User: What is the target, and where does the binder sit?

Advisor: The target is L-dopachrome isomerase from aphids (Aphidomorpha). The site spans helices and loops, mixing hydrophobic and charged side chains.

User: Here are the sequences.

Target: MPRLSLDTNLPASKIPLEFLSKGTDVLSDTLGKSHRFCISTVNPGLKMILGNSSEPCGLIQVTSIGSLGPEENKKHIVALTDYVHEATGIPKNKLYVQFQSNLPESTGFIGSTFHQLAIVEKGARLRKYFMP

Starting 63-residue minibinder: MSDYEELQEIYRLLKEDPEEYVDEAINILAAMFISDKPMTKKARELADKVFDLYVKTKRELEQ

In silico complex, binder last:
Amino acid sequence: MPRLSLDTNLPASKIPLEFLSKGTDVLSDTLGKSHRFCISTVNPGLKMILGNSSEPCGLIQVTSIGSLGPEENKKHIVALTDYVHEATGIPKNKLYVQFQSNLPESTGFIGSTFHQLAIVEKGARLRKYFMP
Amino acid sequence: MSDYEELQEIYRLLKEDPEEYVDEAINILAAMFISDKPMTKKARELADKVFDLYVKTKRELEQ
Repeated sequence: MPRLSLDTNLPASKIPLEFLSKGTDVLSDTLGKSHRFCISTVNPGLKMILGNSSEPCGLIQVTSIGSLGPEENKKHIVALTDYVHEATGIPKNKLYVQFQSNLPESTGFIGSTFHQLAIVEKGARLRKYFMP
Repeated sequence: MSDYEELQEIYRLLKEDPEEYVDEAINILAAMFISDKPMTKKARELADKVFDLYVKTKRELEQ
């Protein structure tokens, strides 16, 4: 699960209709992970301030299993901050980005953990399907 | 074998024999998803097609 979320005090009317779909493309591209596993959300109209100011601001939250190393995050921050600024007009100096790394054994999808789904250390089940 | 080549192979096999390969398809996708190695755009697009076919296959097998 790569996750992109934006919390903002901008009203919903200021969020482009394509914000989530284009945001998911940016997330997929910068993390190098399949679009189909991505989830994106936006929470507009929040009561929030930054630097003791109620001017437009936002918190970008990103979660992923892997791909969130210190050097990679430098690239991700640029990509996501640029996208959110271009899409919403929120100044870049009014945007925080927060990263949360998740473990495969703590992330579920389709009724299993990703640890269970990714049987890379056990090829026997896969070989069973290929062998007559 | 590259990520792209592995995805090409599982995509072909899943199309030819869905019941036999449906579990391997999701195993391969999940393994690639949890990897720290980023996928190329070309590989991600194929992974999306594999996932779409997986979902269709699961739905048909559960009917």

How are mutations judged?

Advisor: Each round mutates the binder and is compared with the baseline, the best design so far. All structures and binding effects here are predictions, not experimental findings.

User: Would valine in place of Ile34 and leucine in place of Met39 mature affinity?

Advisor: No, predicted affinity stays about flat, so the baseline stands. The smaller Val34 keeps target Ile65, Pro104 and Phe114 but loses Ala118. Position 39 bonds to target Gly32 backbone to backbone, which leucine preserves.

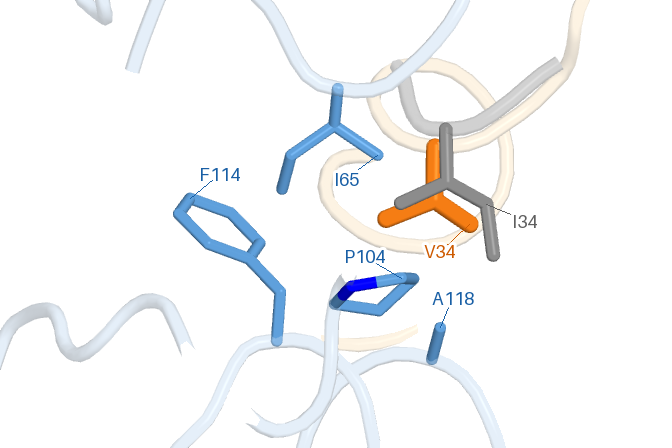
Valine in place of Ile34 near target Ile65, Pro104, Phe114 and Ala118, with the old side chain gray, the new orange and target residues blue. Only one of the repeated predictions is pictured each time, with dashes for its possible hydrogen bonds; the description keeps to bonds found in a majority of the models.

User: Classify the effect of tyrosine in place of Arg44, tryptophan in place of Phe51 and glutamate in place of Asp52.

Advisor: Predicted binding decreases. Positions 51 and 52 keep their partners, but the uncharged Tyr44 loses arginine's salt bridge to target Asp29 and hydrogen bond to Ser28, a plausible cause.

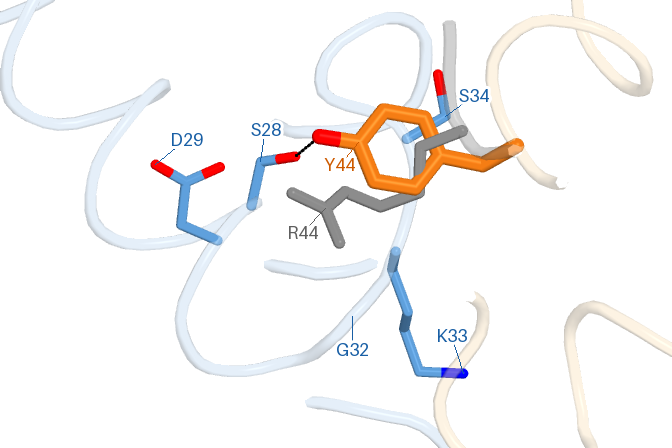
Tyrosine in place of Arg44, with target Ser28, Asp29 and Lys33.

User: Would aspartate in place of Ser35 and glutamate in place of Asp48 leave binding unaffected?

Advisor: No, binding is expected to drop. Asp35 loses a backbone hydrogen bond to target Lys33. Glu48 bonds to target Ser34 and His35 but gives up the Arg36 salt bridge, suggesting that length matters as well as charge.

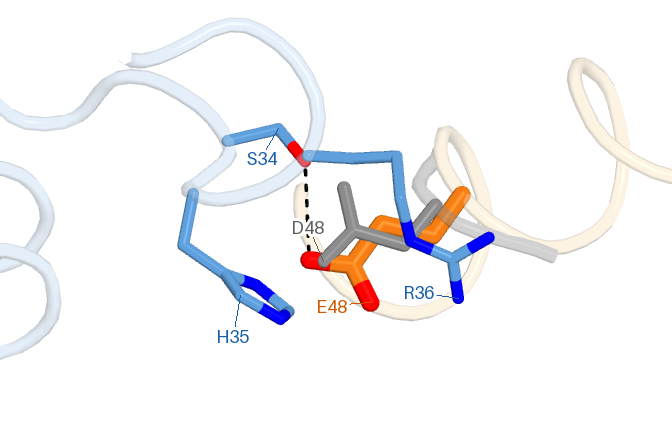
Glutamate in place of Asp48, with target Ser34, His35 and Arg36.

User: Are valine in place of Glu20 and tryptophan in place of Asn27 affinity-maturing?

Advisor: Yes, predicted affinity improves, and both enter the baseline. Asn27 only grazed the target, whereas the broad tryptophan ring lies against target Leu117, Glu121, Lys122 and Arg125 and hydrogen-bonds to Glu121. Val20 makes no lasting contact, so Trp27 is the likelier contributor.

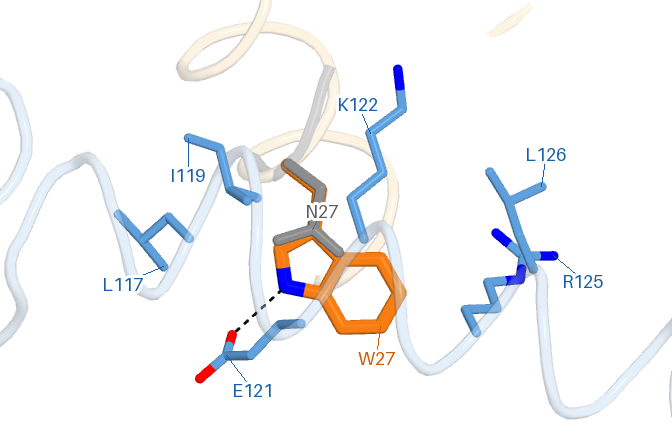
Tryptophan in place of Asn27, with target Leu117, Glu121, Lys122 and Arg125.

User: How would you classify asparagine in place of Pro38 with tryptophan in place of Asp52?

Advisor: As a large predicted decrease. Pro38 hardly met the target, while Asp52 formed a salt bridge with target Arg36. Losing that charge may matter, but the mutant has no reliable pose to inspect.

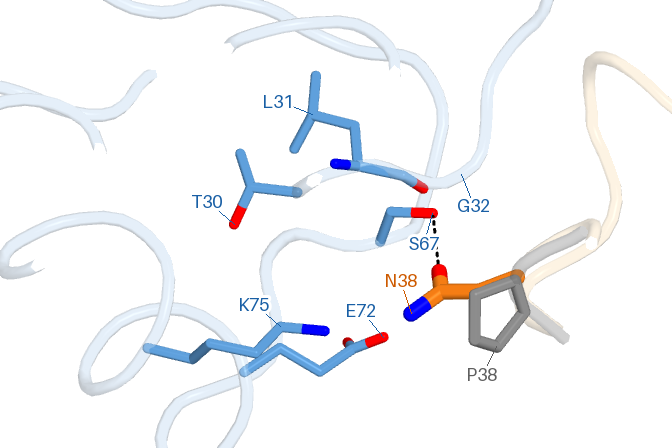
Asparagine in place of Pro38, with target Leu31 and Gly32.

User: Is binding indifferent to valine in place of Ile26 and serine in place of Arg44?

Advisor: No, predicted binding falls sharply. Ile26 rested on target Ile110 and Leu117, and Arg44 paired with target Asp29. Shorter side chains may not reach them, though the binder cannot be placed with confidence.

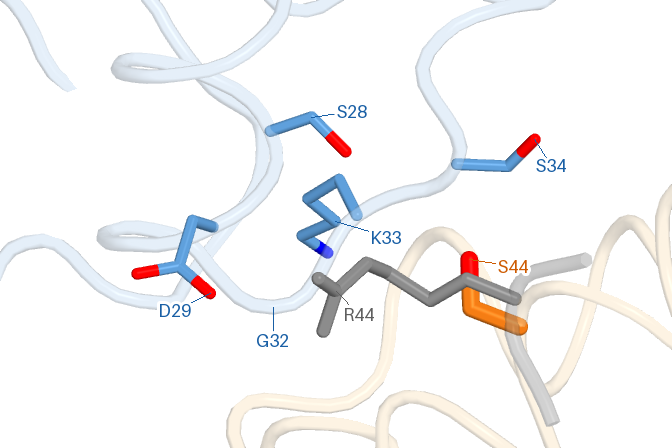
Serine in place of Arg44, with target Ser28, Asp29 and Gly32.

User: Would glutamate in place of Ser35 and leucine in place of Ala47 improve affinity?

Advisor: No, computed affinity erodes badly. Ser35 had a backbone hydrogen bond to target Lys33, and Ala47 brushed target Ser34. Larger residues might crowd that stretch, but no dependable pose shows this.

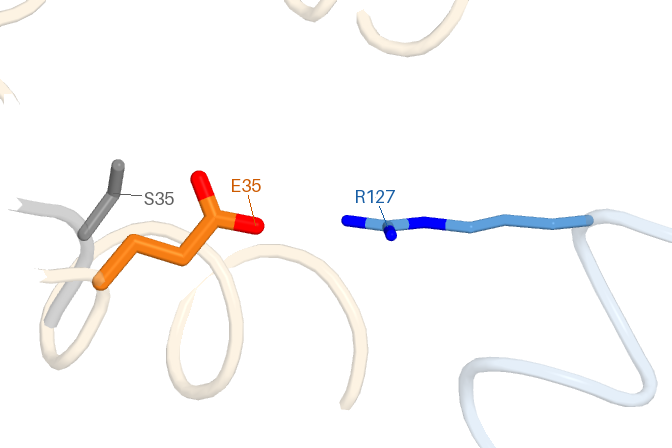
Glutamate in place of Ser35, with target Arg127.

User: Classify phenylalanine in place of Leu29, glutamate in place of Ala31 and aspartate in place of Phe33.

Advisor: Modelled binding decreases. Phe29 keeps target Phe37, and Glu31 adds a salt bridge to target Lys122. However, Asp33 loses packing on target Pro2 and Ile65 and puts a charge against Phe37 and Phe114, where shedding its water is probably costly.

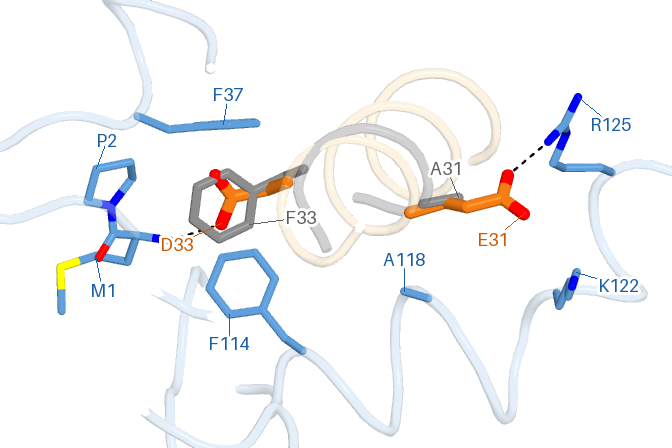
Aspartate in place of Phe33 and glutamate in place of Ala31, with target Phe37, Phe114 and Lys122.

User: Would binding stay the same with arginine in place of Trp27, serine in place of Ala47 and tryptophan in place of Asp52?

Advisor: No, it is predicted to weaken. Arg27 shifts to target Ala118, Ile119 and Val120, losing the Glu121 hydrogen bond. Trp52 forfeits the salt bridge to target Arg36, while Ser47 remains peripheral. Either loss could contribute.

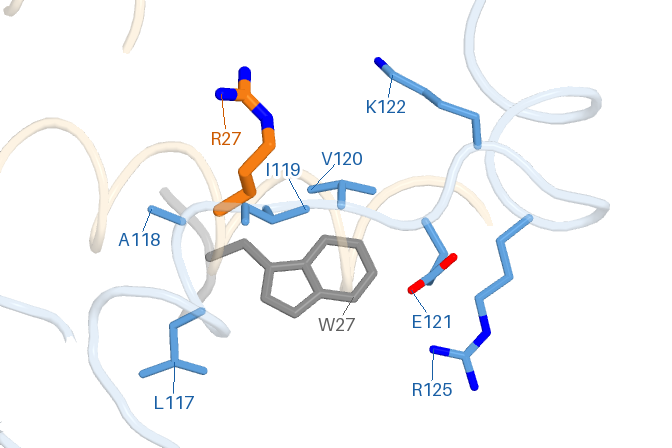
Arginine in place of Trp27, with target Ala118, Ile119, Val120 and Glu121.

User: Do methionine in place of Leu29 and asparagine in place of Phe33 mature affinity?

Advisor: Yes, predicted affinity rises, and both join the baseline. Met29 still meets target Phe37. Asn33 keeps the backbone bond to target Lys33 and touches Phe37 and Phe114 without aspartate's charge. It covers less of the target than phenylalanine did, so the contacts don't explain the gain.

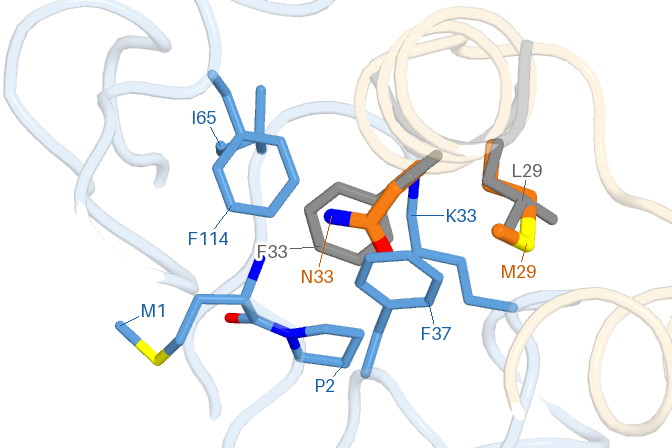
Asparagine in place of Phe33 and methionine in place of Leu29, with target Lys33, Phe37 and Phe114.

User: Does binding increase, decrease or hold with leucine in place of Ile34 and tyrosine in place of Phe51?

Advisor: It decreases greatly in the prediction. The differently branched Leu34 loses target Pro104 and Ile119, and Tyr51, with its added hydroxyl, loses target Phe109. Both hydrophobic patches may be sensitive to shape.

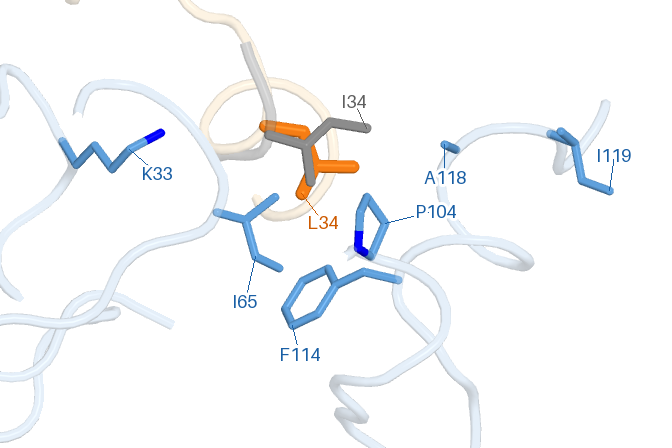
Leucine in place of Ile34, with target Ile65, Pro104, Phe114 and Ile119.

User: Is it true that glycine in place of Ala30 and glutamate in place of Asp48 leave binding unaffected?

Advisor: No, expected binding drops steeply, and no trustworthy pose emerges. Ala30 nestled against target Phe114, Leu117 and Ala118; glycine removes that methyl and may loosen the helix. Glu48 may again disturb pairing with target Arg36.

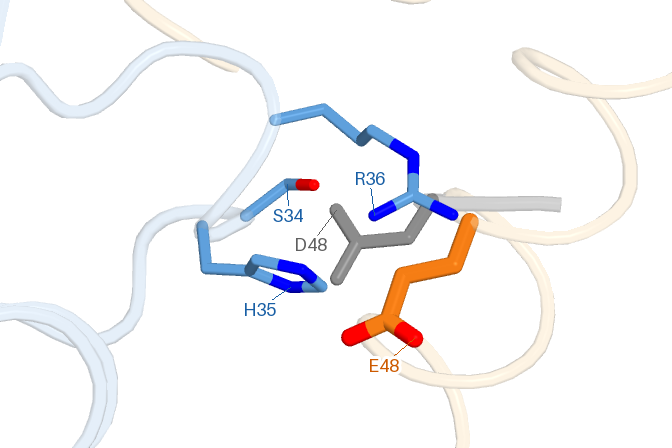
Glutamate in place of Asp48, with target Ser34, His35 and Arg36.

User: Would leucine in place of Asn33 and glutamine in place of Arg44 count as affinity-maturing?

Advisor: No, they erode predicted affinity. Leu33 keeps the same partners. The neutral Gln44 still bonds to target Ser28 but loses the Asp29 salt bridge. Binder Lys41 takes over that pairing, apparently without making up the difference.

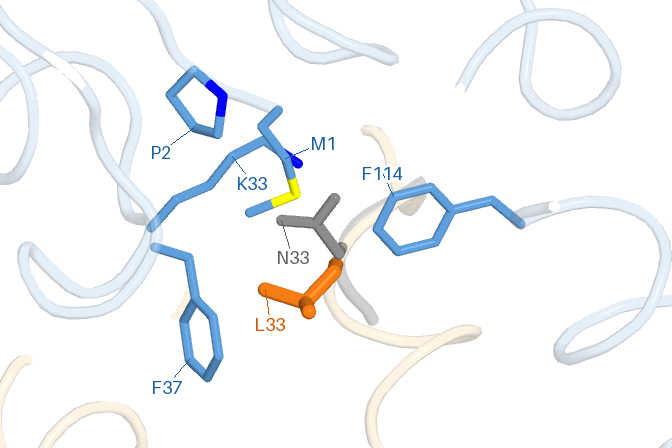
Leucine in place of Asn33, with target Lys33, Phe37 and Phe114.

User: Classify leucine in place of both Glu24 and Met29, plus glutamine in place of Asn33.

Advisor: Computed binding is much decreased. Positions 29 and 33 retain their contacts, but Leu24 trades a salt bridge with target Arg125 for packing against Leu126. Binder Trp27 also loses target Glu121 and Arg125, suggesting a weaker hold on that helix.

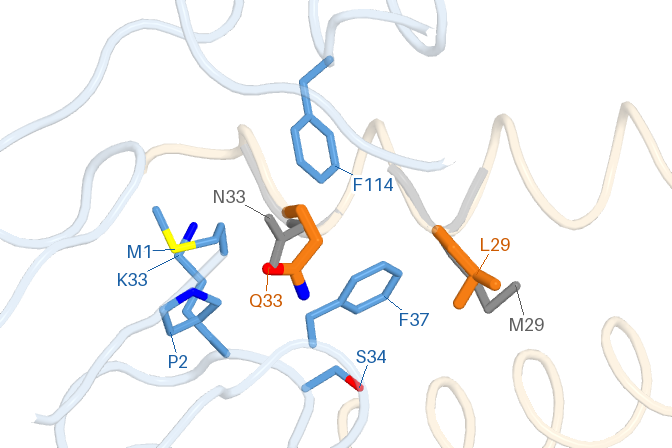
Glutamine in place of Asn33 and leucine in place of Met29, with target Lys33, Phe37 and Phe114.

User: Would tyrosine in place of both Trp27 and Arg44, with phenylalanine in place of Ala30, leave binding unchanged?

Advisor: No, predicted binding plunges, leaving the pose uncertain. Phe30 may be too large for alanine's space beside target Phe114, and Tyr44 cannot form a salt bridge with target Asp29. The three effects cannot be separated.

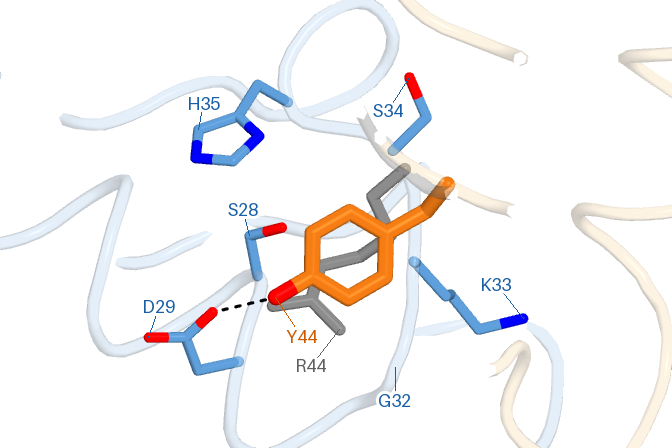
Tyrosine in place of Arg44, with target Ser28, Asp29 and Ser34.

User: Does affinity mature with glutamate in place of Val20, asparagine in place of Trp27 and leucine in place of Met39?

Advisor: Yes, modelled affinity improves, and all three enter the baseline. Asn27 now hydrogen-bonds to target Glu121, Arg125 and the Leu117 backbone, although it made little contact in the starting design. The intervening mutations at 29 and 33 may have changed how its helix sits. Glu20 has no stable partner, and Leu39 keeps the backbone bond to target Gly32.

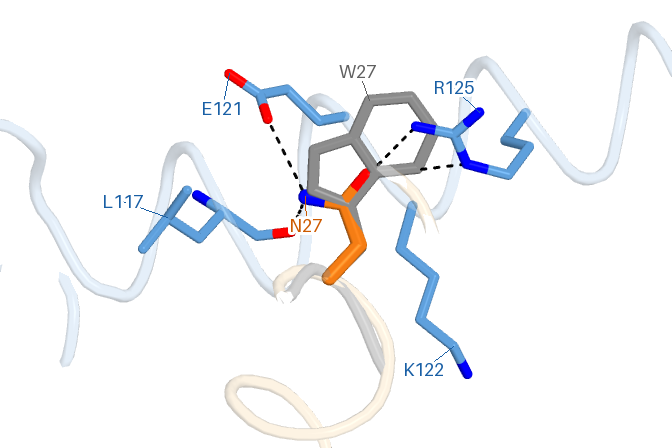
Asparagine in place of Trp27, with target Leu117, Glu121 and Arg125.

User: How do you classify valine in place of Ile28 with serine in place of Arg44?

Advisor: As a predicted decrease. Position 28 was marginal, so the likelier cause is the short Ser44, which loses the bonds to target Ser28 and Asp29. Binder Lys41 again picks up the salt bridge.

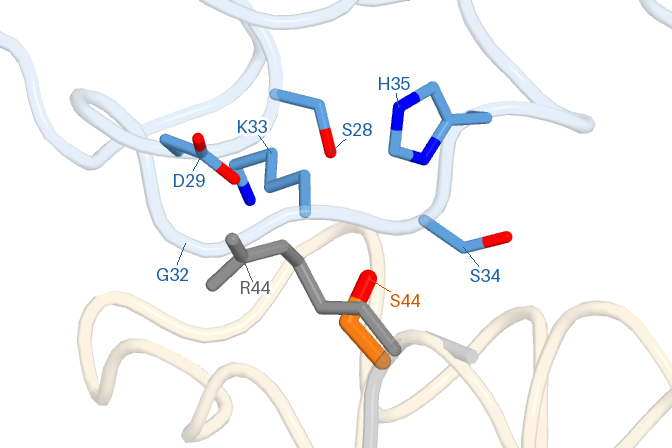
Serine in place of Arg44, with target Ser28, Asp29 and Lys33.

User: Is binding unaffected by glycine in place of Ala30, valine in place of Ala31 and tyrosine in place of Leu39?

Advisor: No, a large drop is predicted. Gly30 scarcely reaches target Phe114, Leu117 and Ala118, Val31 loses target Lys122, and Tyr39 keeps its backbone bond. Both Gly30 designs fare very poorly, which points to the missing methyl without isolating it.

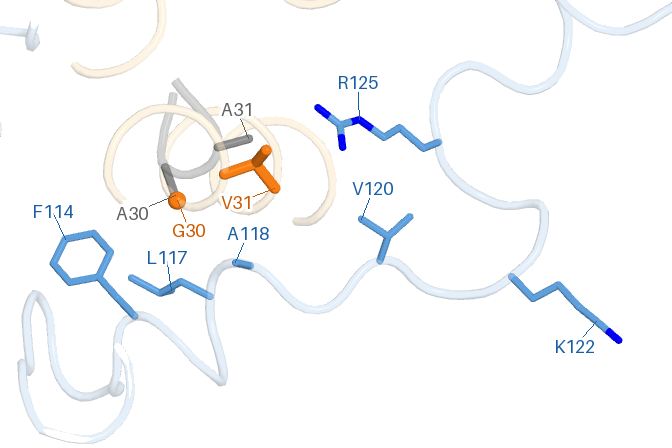
Glycine in place of Ala30 and valine in place of Ala31, with target Phe114, Leu117, Ala118 and Lys122.

User: Would lysine in place of Glu20, valine in place of Ile28 and glutamine in place of Leu39 mature affinity?

Advisor: No, predicted affinity declines. The mutated positions' contacts are unchanged and offer no explanation. Elsewhere, binder Arg44 and Tyr54 lose packing against target Ser28 and Ile110 respectively, so the effect may be indirect.

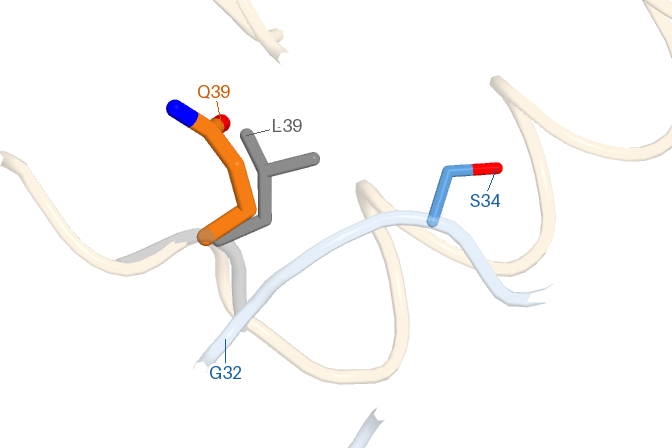
Glutamine in place of Leu39, with target Gly32 and Ser34.

User: Which design is best overall?

Advisor: The one with methionine in place of Leu29, asparagine in place of Phe33 and leucine in place of Met39. It is predicted to bind far better than the start, with a confidently modelled interface.

Its sequence: MSDYEELQEIYRLLKEDPEEYVDEAINIMAAMNISDKPLTKKARELADKVFDLYVKTKRELEQ

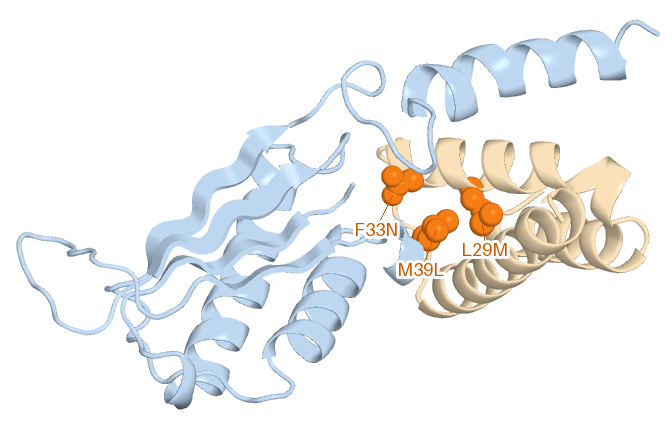
The final complex, with the target pale blue, the binder pale orange and side chains that differ from the start as orange spheres.

User: What does this target want from a binder?

Advisor: The predictions favor closely fitted hydrophobic contacts: binder Ala30 against target Phe114, Leu117 and Ala118, binder Ile34 against Ile65 and Pro104, binder Ile26 against Ile110, and binder Phe51 against Phe37 and Phe109. They also favor the binder's flexible Met29 paired with the small, neutral Asn33, a setting in which Asn27 can hydrogen-bond to target Glu121 and Arg125.

For charge, they favor a long, positive Arg44 facing target Asp29, and the acidic Asp48 and Asp52 facing target Arg36. Binder Ser35 and Leu39 add backbone hydrogen bonds.

They disfavor replacing binder Arg44, lengthening Asp48, glycine or bulk at 30, acids at 33 or 35, and tryptophan at 52. Every round combines mutations, so these single-position preferences remain inferences.